The target is a phage head closure protein from Bacillota, or possibly one domain of it. Its modelled binding site spans strands, loops and a short helical segment, where many acidic side chains lie among hydrophobic ones.

Target sequence: MSKVTFDQVIELVGDVEYIMDDEFNELAIEDKVEVFCNVKSVNRIDFYNAGNVGLKPSLIITMHNFEYNGEKQIIFDGNKFEVLKTYMSGDLIELMVGDKIGT

Starting nanobody (VHH) sequence: QVQLVETGGGLVQAGGSLRLSCATSGFTFSRYIMGWYRQAPGKERELVASINNLLVAYYADSVKGRFTISRDNAKNTISLEMNSLKPDDTAVYYCNILRPYGPPLDNWGQGTQVTVSS

Predicted complex (target, then binder):
């Protein structure tokens, strides 16, 4: 309980932004930002019983709420997931993530 | 070019207040978490507070309850309201884009000096 740590890593996925330096060289700001988190697999029976009908989540990501900036996709273990739903509780946010439908 | 311009510093007595402002340009402000940092003489630069685009703020323990960070996406600015100032708050204050993992981007402004006398 008091020893829960966020020692797993995901990448929050944003768009690449290009900026110009003093010498008019084009620089890219990274489109991915790593954050520490806790990752838990979703039990589909428990998920359905909690009233989340119509969502097909794969994982629940718990991270610090101030490090999330509204990103709609994340990468974990080389796989890309869509952020389906979020829930804030105290200083934490839970991201409910799953594969995109129709891919 | 990314520009970050800090203003609002000055000399105040302990217990006093200051409000810092950071004007930004050269990037899409609303896409980034923004932070205030400070550096005292002989010390490393440290994160003081941050604010994301959902207006969720983080504060270092040393300033929690005394400082308030805010952002204005229409004006591309962030601010730091500093109350109950202590001599230990004396530093040059900087704003920058916050990266939750990895070193900050190297586009620091000149900063603004805050000096708190006892």
């Amino acid at each position: 309980m008091s020893k829960v740590t966020f020692d797993q890593v995901i990448e929050l996925v944003g768009d690449v932004e290009y900026i110009m330096d003093d010498e008019f060289n084009e620089l890219a700001i990274e489109d991915k930002v790593e954050v520490f988190c806790n990752v838990k697999s979703v039990n589909r029976i428990d998920f359905y019983n909690a009233g989340n009908v119509g969502l097909k989540p794969s994982l629940i990501i718990t991270m610090h709420n101030f490090e999330y900036n509204g990103e709609k996709q994340i990468i974990f273990d080389g796989n890309k997931f869509e952020v389906l739903k979020t829930y804030m509780s105290g200083d934490l946010i839970e991201l409910m993530v799953g594969d995109k439908i129709g891919t | 070019q990314v520009q970050l311009v800090e203003t609002g510093g000055g000399l105040v007595q302990a217990g006093g207040s200051l409000r810092l402002s950071c004007a930004t340009s050269g990037f899409t402000f609303s896409r980034y978490i923004m932070g205030w940092y400070r550096q005292a003489p002989g010390k490393e630069r440290e994160l003081v507070a941050s604010i994301n685009n959902l207006l969720v703020a983080y504060y270092a323990d040393s300033v929690k309850g005394r400082f308030t960070i805010s952002r204005d996406n229409a004006k591309n600015t962030i601010s730091l309201e500093m109350n109950s100032l202590k001599p230990d708050d004396t530093a040059v204050y900087y704003c920058n884009i916050l990266r939750p993992y990895g070193p900050p981007l190297d586009n620091w402004g000149q900063g603004t000096q805050v000096t708190v006398s006892s």

Residues are numbered sequentially along each chain, not by an antibody scheme. All structures and effects described here are computed predictions, plausible but untested by experiment.

## Step 1: L54K and Y58I

Both substitutions fall in CDR2 of the starting design, which cannot be placed reliably on the target, so the original contacts are unknown. Predicted affinity decreases. The variant's placement is also uncertain, leaving no structural explanation.

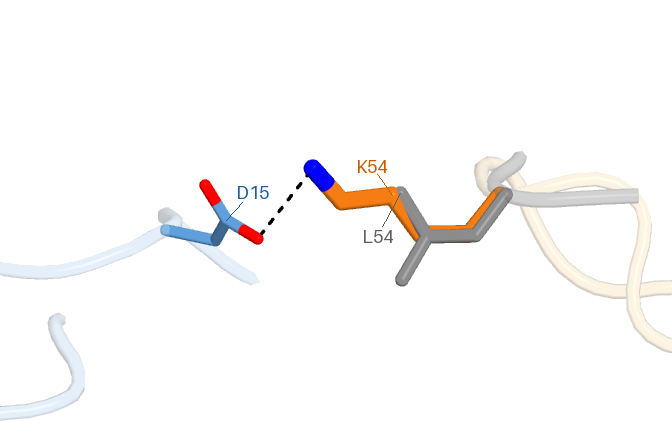
L54K near target Asp15, with the old side chain in gray, the new one in orange and target residues in blue. These views use one predicted model apiece and draw its polar contacts as dashes; the description keeps to bonds found in a majority of the models.

## Step 2: Y32T and N52R

Binder Tyr32 in CDR1 and Asn52 in CDR2, neither with known partners, become threonine and arginine. The pair is predicted to be deleterious, again without a dependable pose to show why.

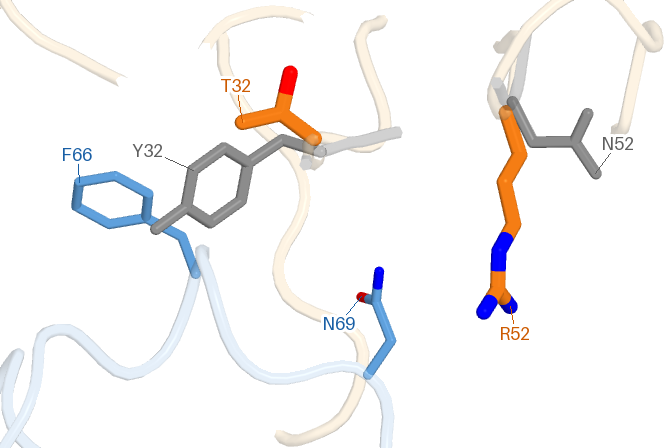
N52R and Y32T with target Phe66 and Asn69.

## Step 3: P100V and Y101S

Two adjacent CDR3 residues with undefined contacts are replaced. The variant is predicted to bind better and becomes the best design so far. A defined pose emerges: binder Val100 rests against target Val33 and Glu67, while binder Ser101 touches target Glu34 and hydrogen-bonds to its backbone. Removing a rigid proline and a bulky ring may let the loop settle against this strand.

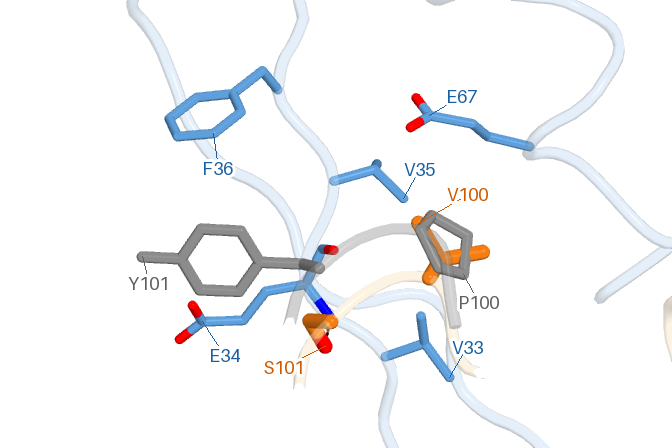
P100V and Y101S with target Val33 to Phe36 and Glu67.

## Step 4: N52F and S101Q

Binder Asn52 hydrogen-bonds to the target backbone at Asn65 and Tyr68, as binder Ser101 does at Glu34. Enlarging both is predicted to be severely damaging. The pose becomes uncertain, perhaps because phenylalanine cannot make those bonds and glutamine reaches too far.

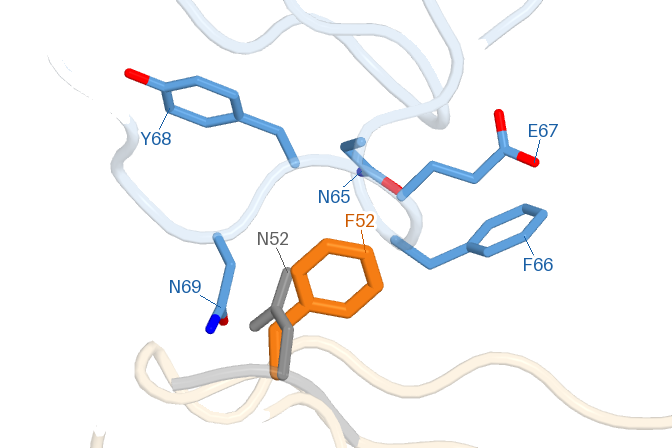
N52F beside target Asn65 to Asn69.

## Step 5: R31A

In CDR1, Arg31 touches target Asp15 and bonds through its own backbone to target Asn69. Truncation to alanine is predicted to be neutral and is not carried forward. The Asp15 contact goes but the backbone bond survives, suggesting that the side chain adds little in this design.

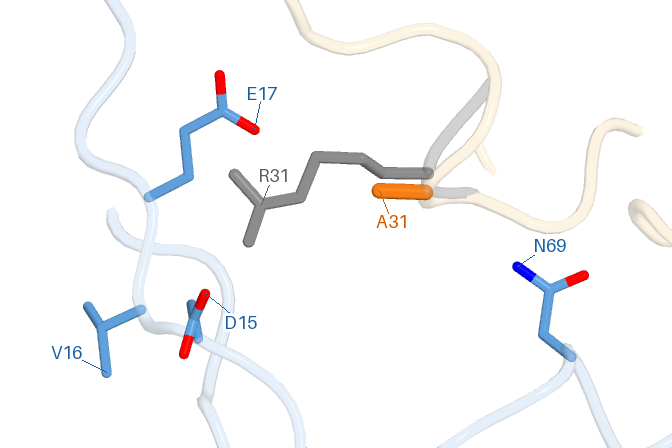
R31A with target Asp15, Val16, Glu17 and Asn69.

## Step 6: N53S

Asn53 in CDR2 bonds to target Asn69 through its backbone alone. With serine, predicted affinity increases, and the substitution is kept. Ser53 retains that bond and adds a second to Asn69, probably because its short side chain positions a hydroxyl well. Elsewhere, binder Leu105 shifts from target Ile29 to Ile19.

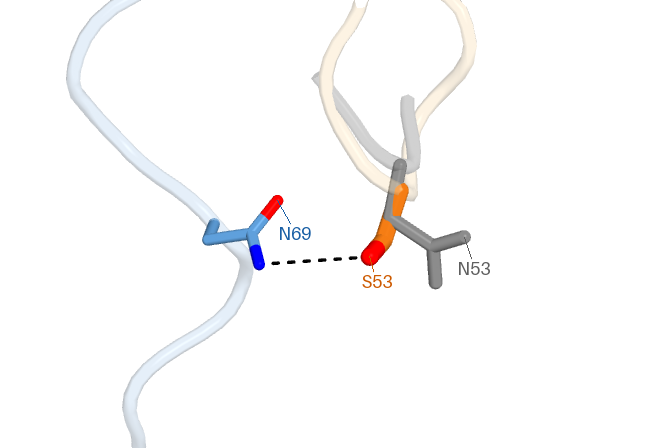
N53S beside target Asn69.

## Step 7: Y32S and L54I

Binder Tyr32 lies against target Glu17 and Ile29 and hydrogen-bonds to the glutamate, while binder Leu54 contacts target Tyr68. The variant is predicted to bind far worse and has no reliable placement. Serine probably lacks the tyrosine's reach, although the branching of isoleucine may also matter.

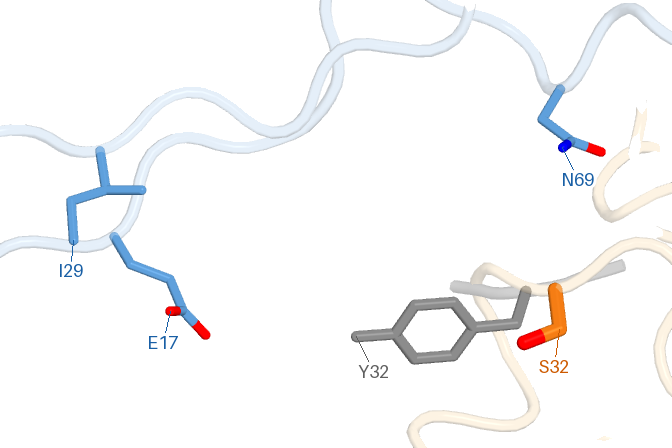
Y32S with target Glu17, Ile29 and Asn69.

## Step 8: S53Q and L105F

Binder Ser53 makes two bonds to target Asn69, and Leu105 in CDR3 touches target Ile19. Predicted affinity falls sharply when both are replaced. No clear pose remains, and either larger side chain could be crowding its partner.

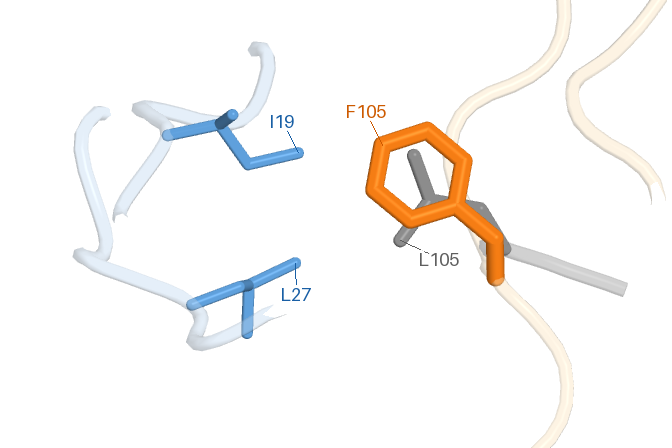
L105F with target Ile19 and Leu27.

## Step 9: N52Y and Y58R

In CDR2, Asn52 holds the backbone of target Asn65 and Tyr68, and Tyr58 leans on target Phe66. These substitutions are predicted to be strongly deleterious, and the complex is no longer well defined. As in step 4, a ring may fit poorly at position 52, but losing the aromatic partner of Phe66 is another possible cause.

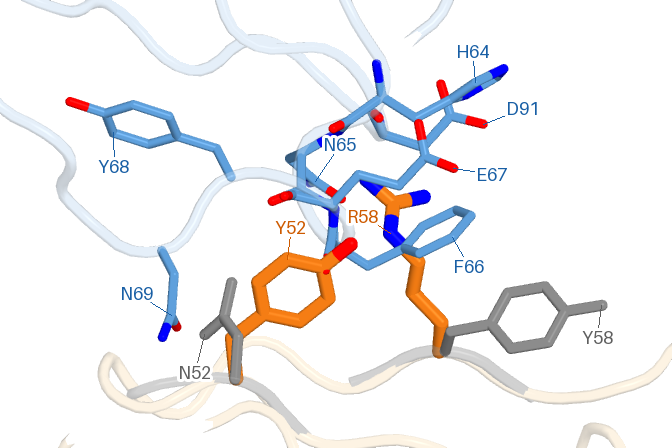
N52Y and Y58R with target His64 to Asn69 and Asp91.

## Step 10: S101Y

Binder Ser101, which contacts target Glu34 and bonds to its backbone, reverts to tyrosine. Predicted affinity decreases. Tyr101 finds no stable partner, and binder Ile33 loses target Glu67. This isolated reversion suggests that serine contributed to the gain in step 3.

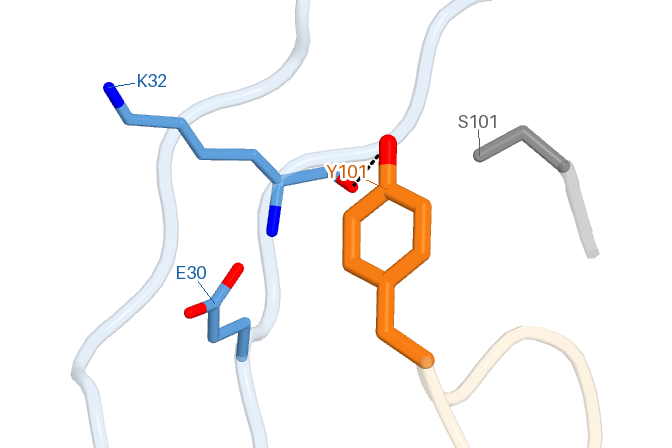
S101Y with target Glu30 and Lys32.

## Step 11: L54P and A57K

Within CDR2, Leu54 meets target Tyr68 and Ala57 only grazes target Phe66. The pair is predicted to be highly damaging, leaving no trustworthy pose. Proline may distort the loop, or lysine may not fit where alanine sits.

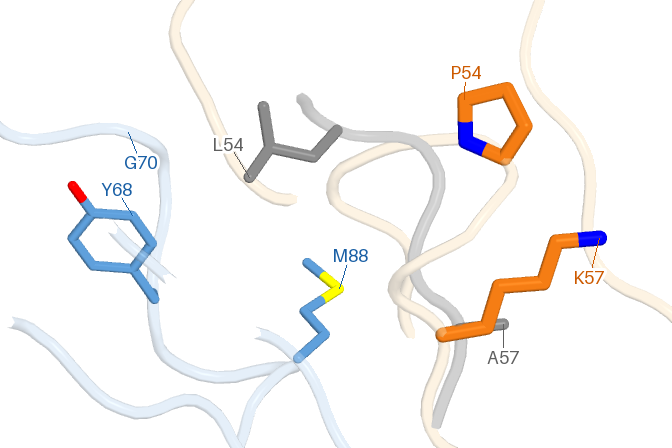
L54P and A57K with target Tyr68, Gly70 and Met88.

## Step 12: Y58F and L98N

Binder Tyr58 contacts target Phe66, whereas Leu98 in CDR3 has no consistent target contact. Predicted affinity increases greatly, making this the best design so far.

Phe58 still meets Phe66, and Asn98 still has no steady partner on the target. However, binder Arg99 now hydrogen-bonds to the backbone of target Glu30 and Lys32, and binder Val100 also reaches target Val35. Binder Tyr32, Leu54 and Val56 give up packing against target Glu17, Tyr68 and Met88, respectively. Asn98 may help by reshaping CDR3, but the effects of the two substitutions cannot be separated.

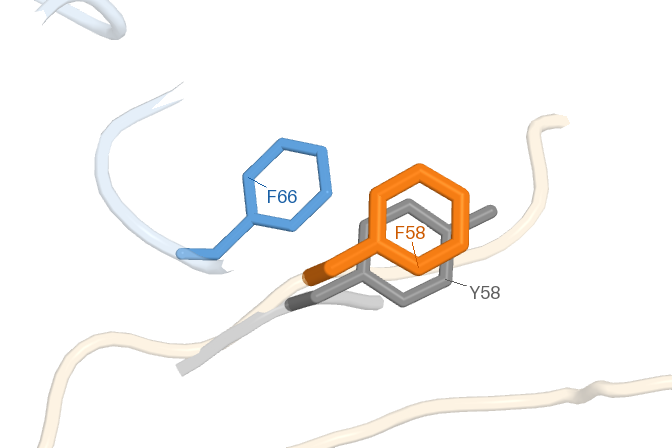
Y58F beside target Phe66.

## Step 13: L54I and V56R

In CDR2, Leu54 now just brushes target Asn69, while Val56 sits against target Asn65 and Phe66. The variant is predicted to bind much worse and cannot be placed with confidence. Arginine may be too large for the valine's niche, though L54I, shared with step 7, could also be responsible.

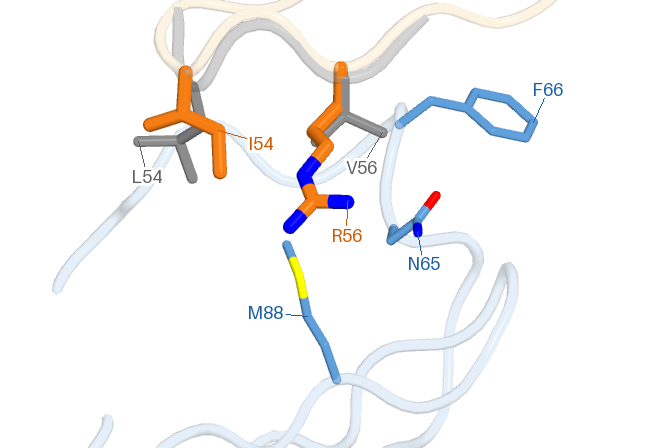
V56R and L54I with target Asn65, Phe66 and Met88.

## Step 14: Y32R and F58W

Binder Tyr32 bonds to target Glu17 and touches Ile29, and binder Phe58 contacts target Phe66. Replacing both is predicted to be markedly deleterious. Arg32 touches the same two residues and forms a salt bridge with Glu17, Trp58 stays on Phe66, and CDR2 regains target Tyr68 and Met88. Yet binder Arg31 loses its own salt bridge to Glu17, binder Ile33 leaves target Glu67, and binder Arg99 loses its bond to target Glu30. The new charge seems merely to displace an existing pairing, while either substitution may shift the loops.

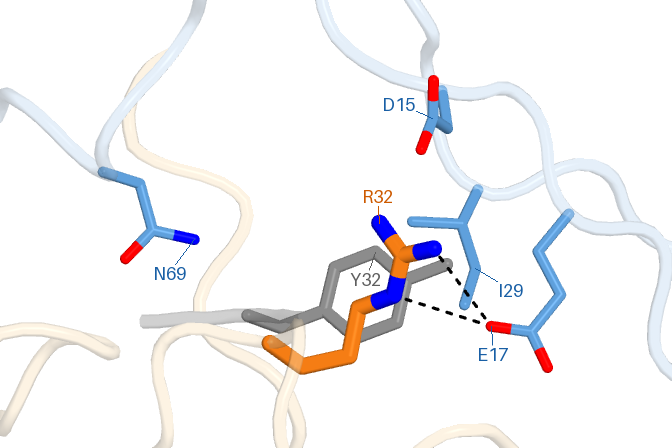
Y32R with target Asp15, Glu17, Ile29 and Asn69.

## Step 15: G26F and R31T

In CDR1, Gly26 lightly touches target Ile19, while Arg31 pairs with target Glu17 and bonds through its backbone to target Asn69. Predicted affinity drops steeply, and the pose is unresolved. Losing the salt bridge may matter, but alanine was tolerated at position 31 earlier, so the loss of a flexible glycine or the branching of threonine may contribute.

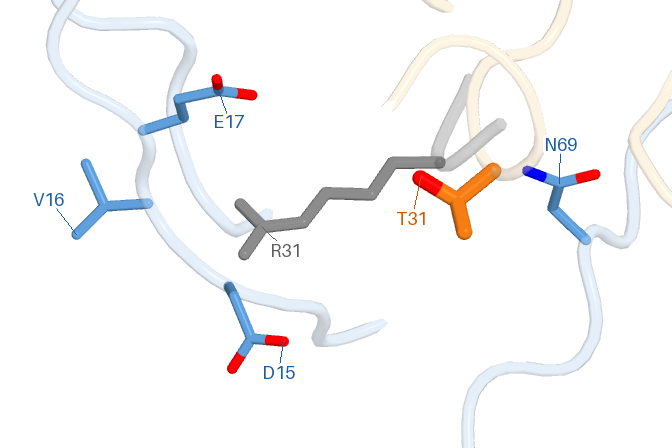
R31T with target Asp15, Val16, Glu17 and Asn69.

## Step 16: V56L and S101F

Binder Val56 contacts target Asn65 and Phe66, and binder Ser101 bonds to the backbone of target Glu34. The variant is predicted to bind far worse. Leu56 trades Phe66 for target Met88, and Phe101 covers target Glu34 to Phe36 without the hydrogen bond. Binder Arg99 and Val100 lose target Lys32 and Val33, respectively. The added hydrophobic contact apparently fails to make up for a poorer fit along the strand.

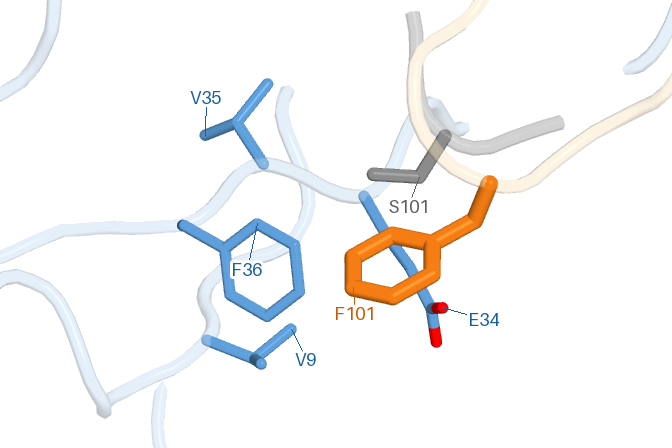
S101F with target Val9, Glu34, Val35 and Phe36.

## Step 17: V100H

Binder Val100 nestles among target Val33, Val35 and Glu67. Histidine here is predicted to be deleterious. It touches target Phe66 and Glu67 but leaves both valines, and binder Leu105 loses target Ile19. A compact aliphatic side chain probably suits this patch better than a polar ring.

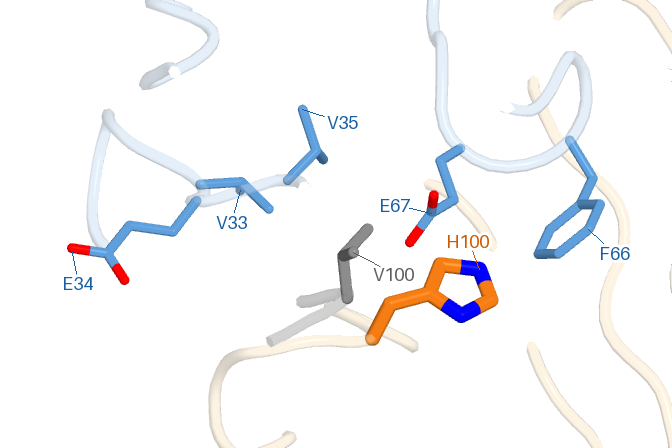
V100H with target Val33 to Val35, Phe66 and Glu67.

## The final design and what the target favors

The best design overall carries N53S, Y58F, L98N, P100V and Y101S. It is predicted to bind far better than the starting design, with a confidently modelled interface.

Final sequence: QVQLVETGGGLVQAGGSLRLSCATSGFTFSRYIMGWYRQAPGKERELVASINSLLVAFYADSVKGRFTISRDNAKNTISLEMNSLKPDDTAVYYCNINRVSGPPLDNWGQGTQVTVSS

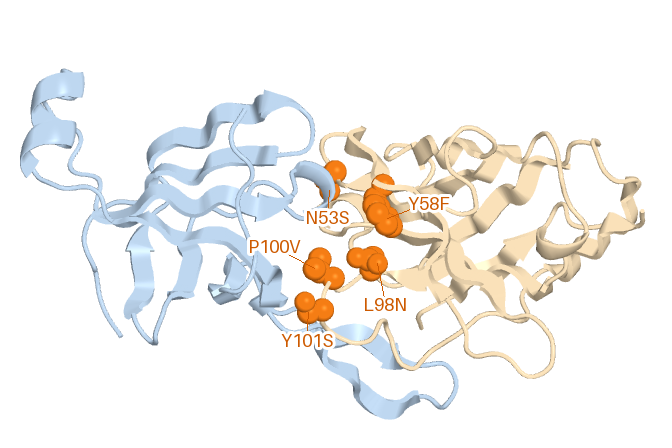
The final complex, with the target in pale blue, the binder in pale orange and side chains that differ from the start as orange spheres.

Although the site is acidic, the predictions favor backbone hydrogen bonds and close hydrophobic fit over added positive charge. Every variant introducing lysine or arginine is predicted to bind worse, though each carries a second substitution.

In CDR3, they favor Arg99 for the backbone of target Glu30 and Lys32, a compact Val100 against target Val33 and Val35, a small Ser101 bonding to the backbone of target Glu34, and an aliphatic Leu105 on target Ile19 and Ile29. Asn98 is supported only together with Phe58.

In CDR2, they favor the short polar Asn52 and Ser53 for bonds to target Asn65, Tyr68 and Asn69, with a small hydrophobic Val56 and an aromatic Phe58 around target Phe66. In CDR1, the polar Thr28, Arg31 and Tyr32 converge on target Glu17, and Ile33 covers target Glu67 and Asn69. Framework Gln1 and Val2, never varied, add contacts across target Ile19, Met20 and Phe24.

The predictions argue against aromatic rings at binder positions 100 and 101. Less directly, because the evidence comes from paired substitutions, they also discourage enlarging positions 52, 53 or 56 and replacing Tyr32 or Leu54.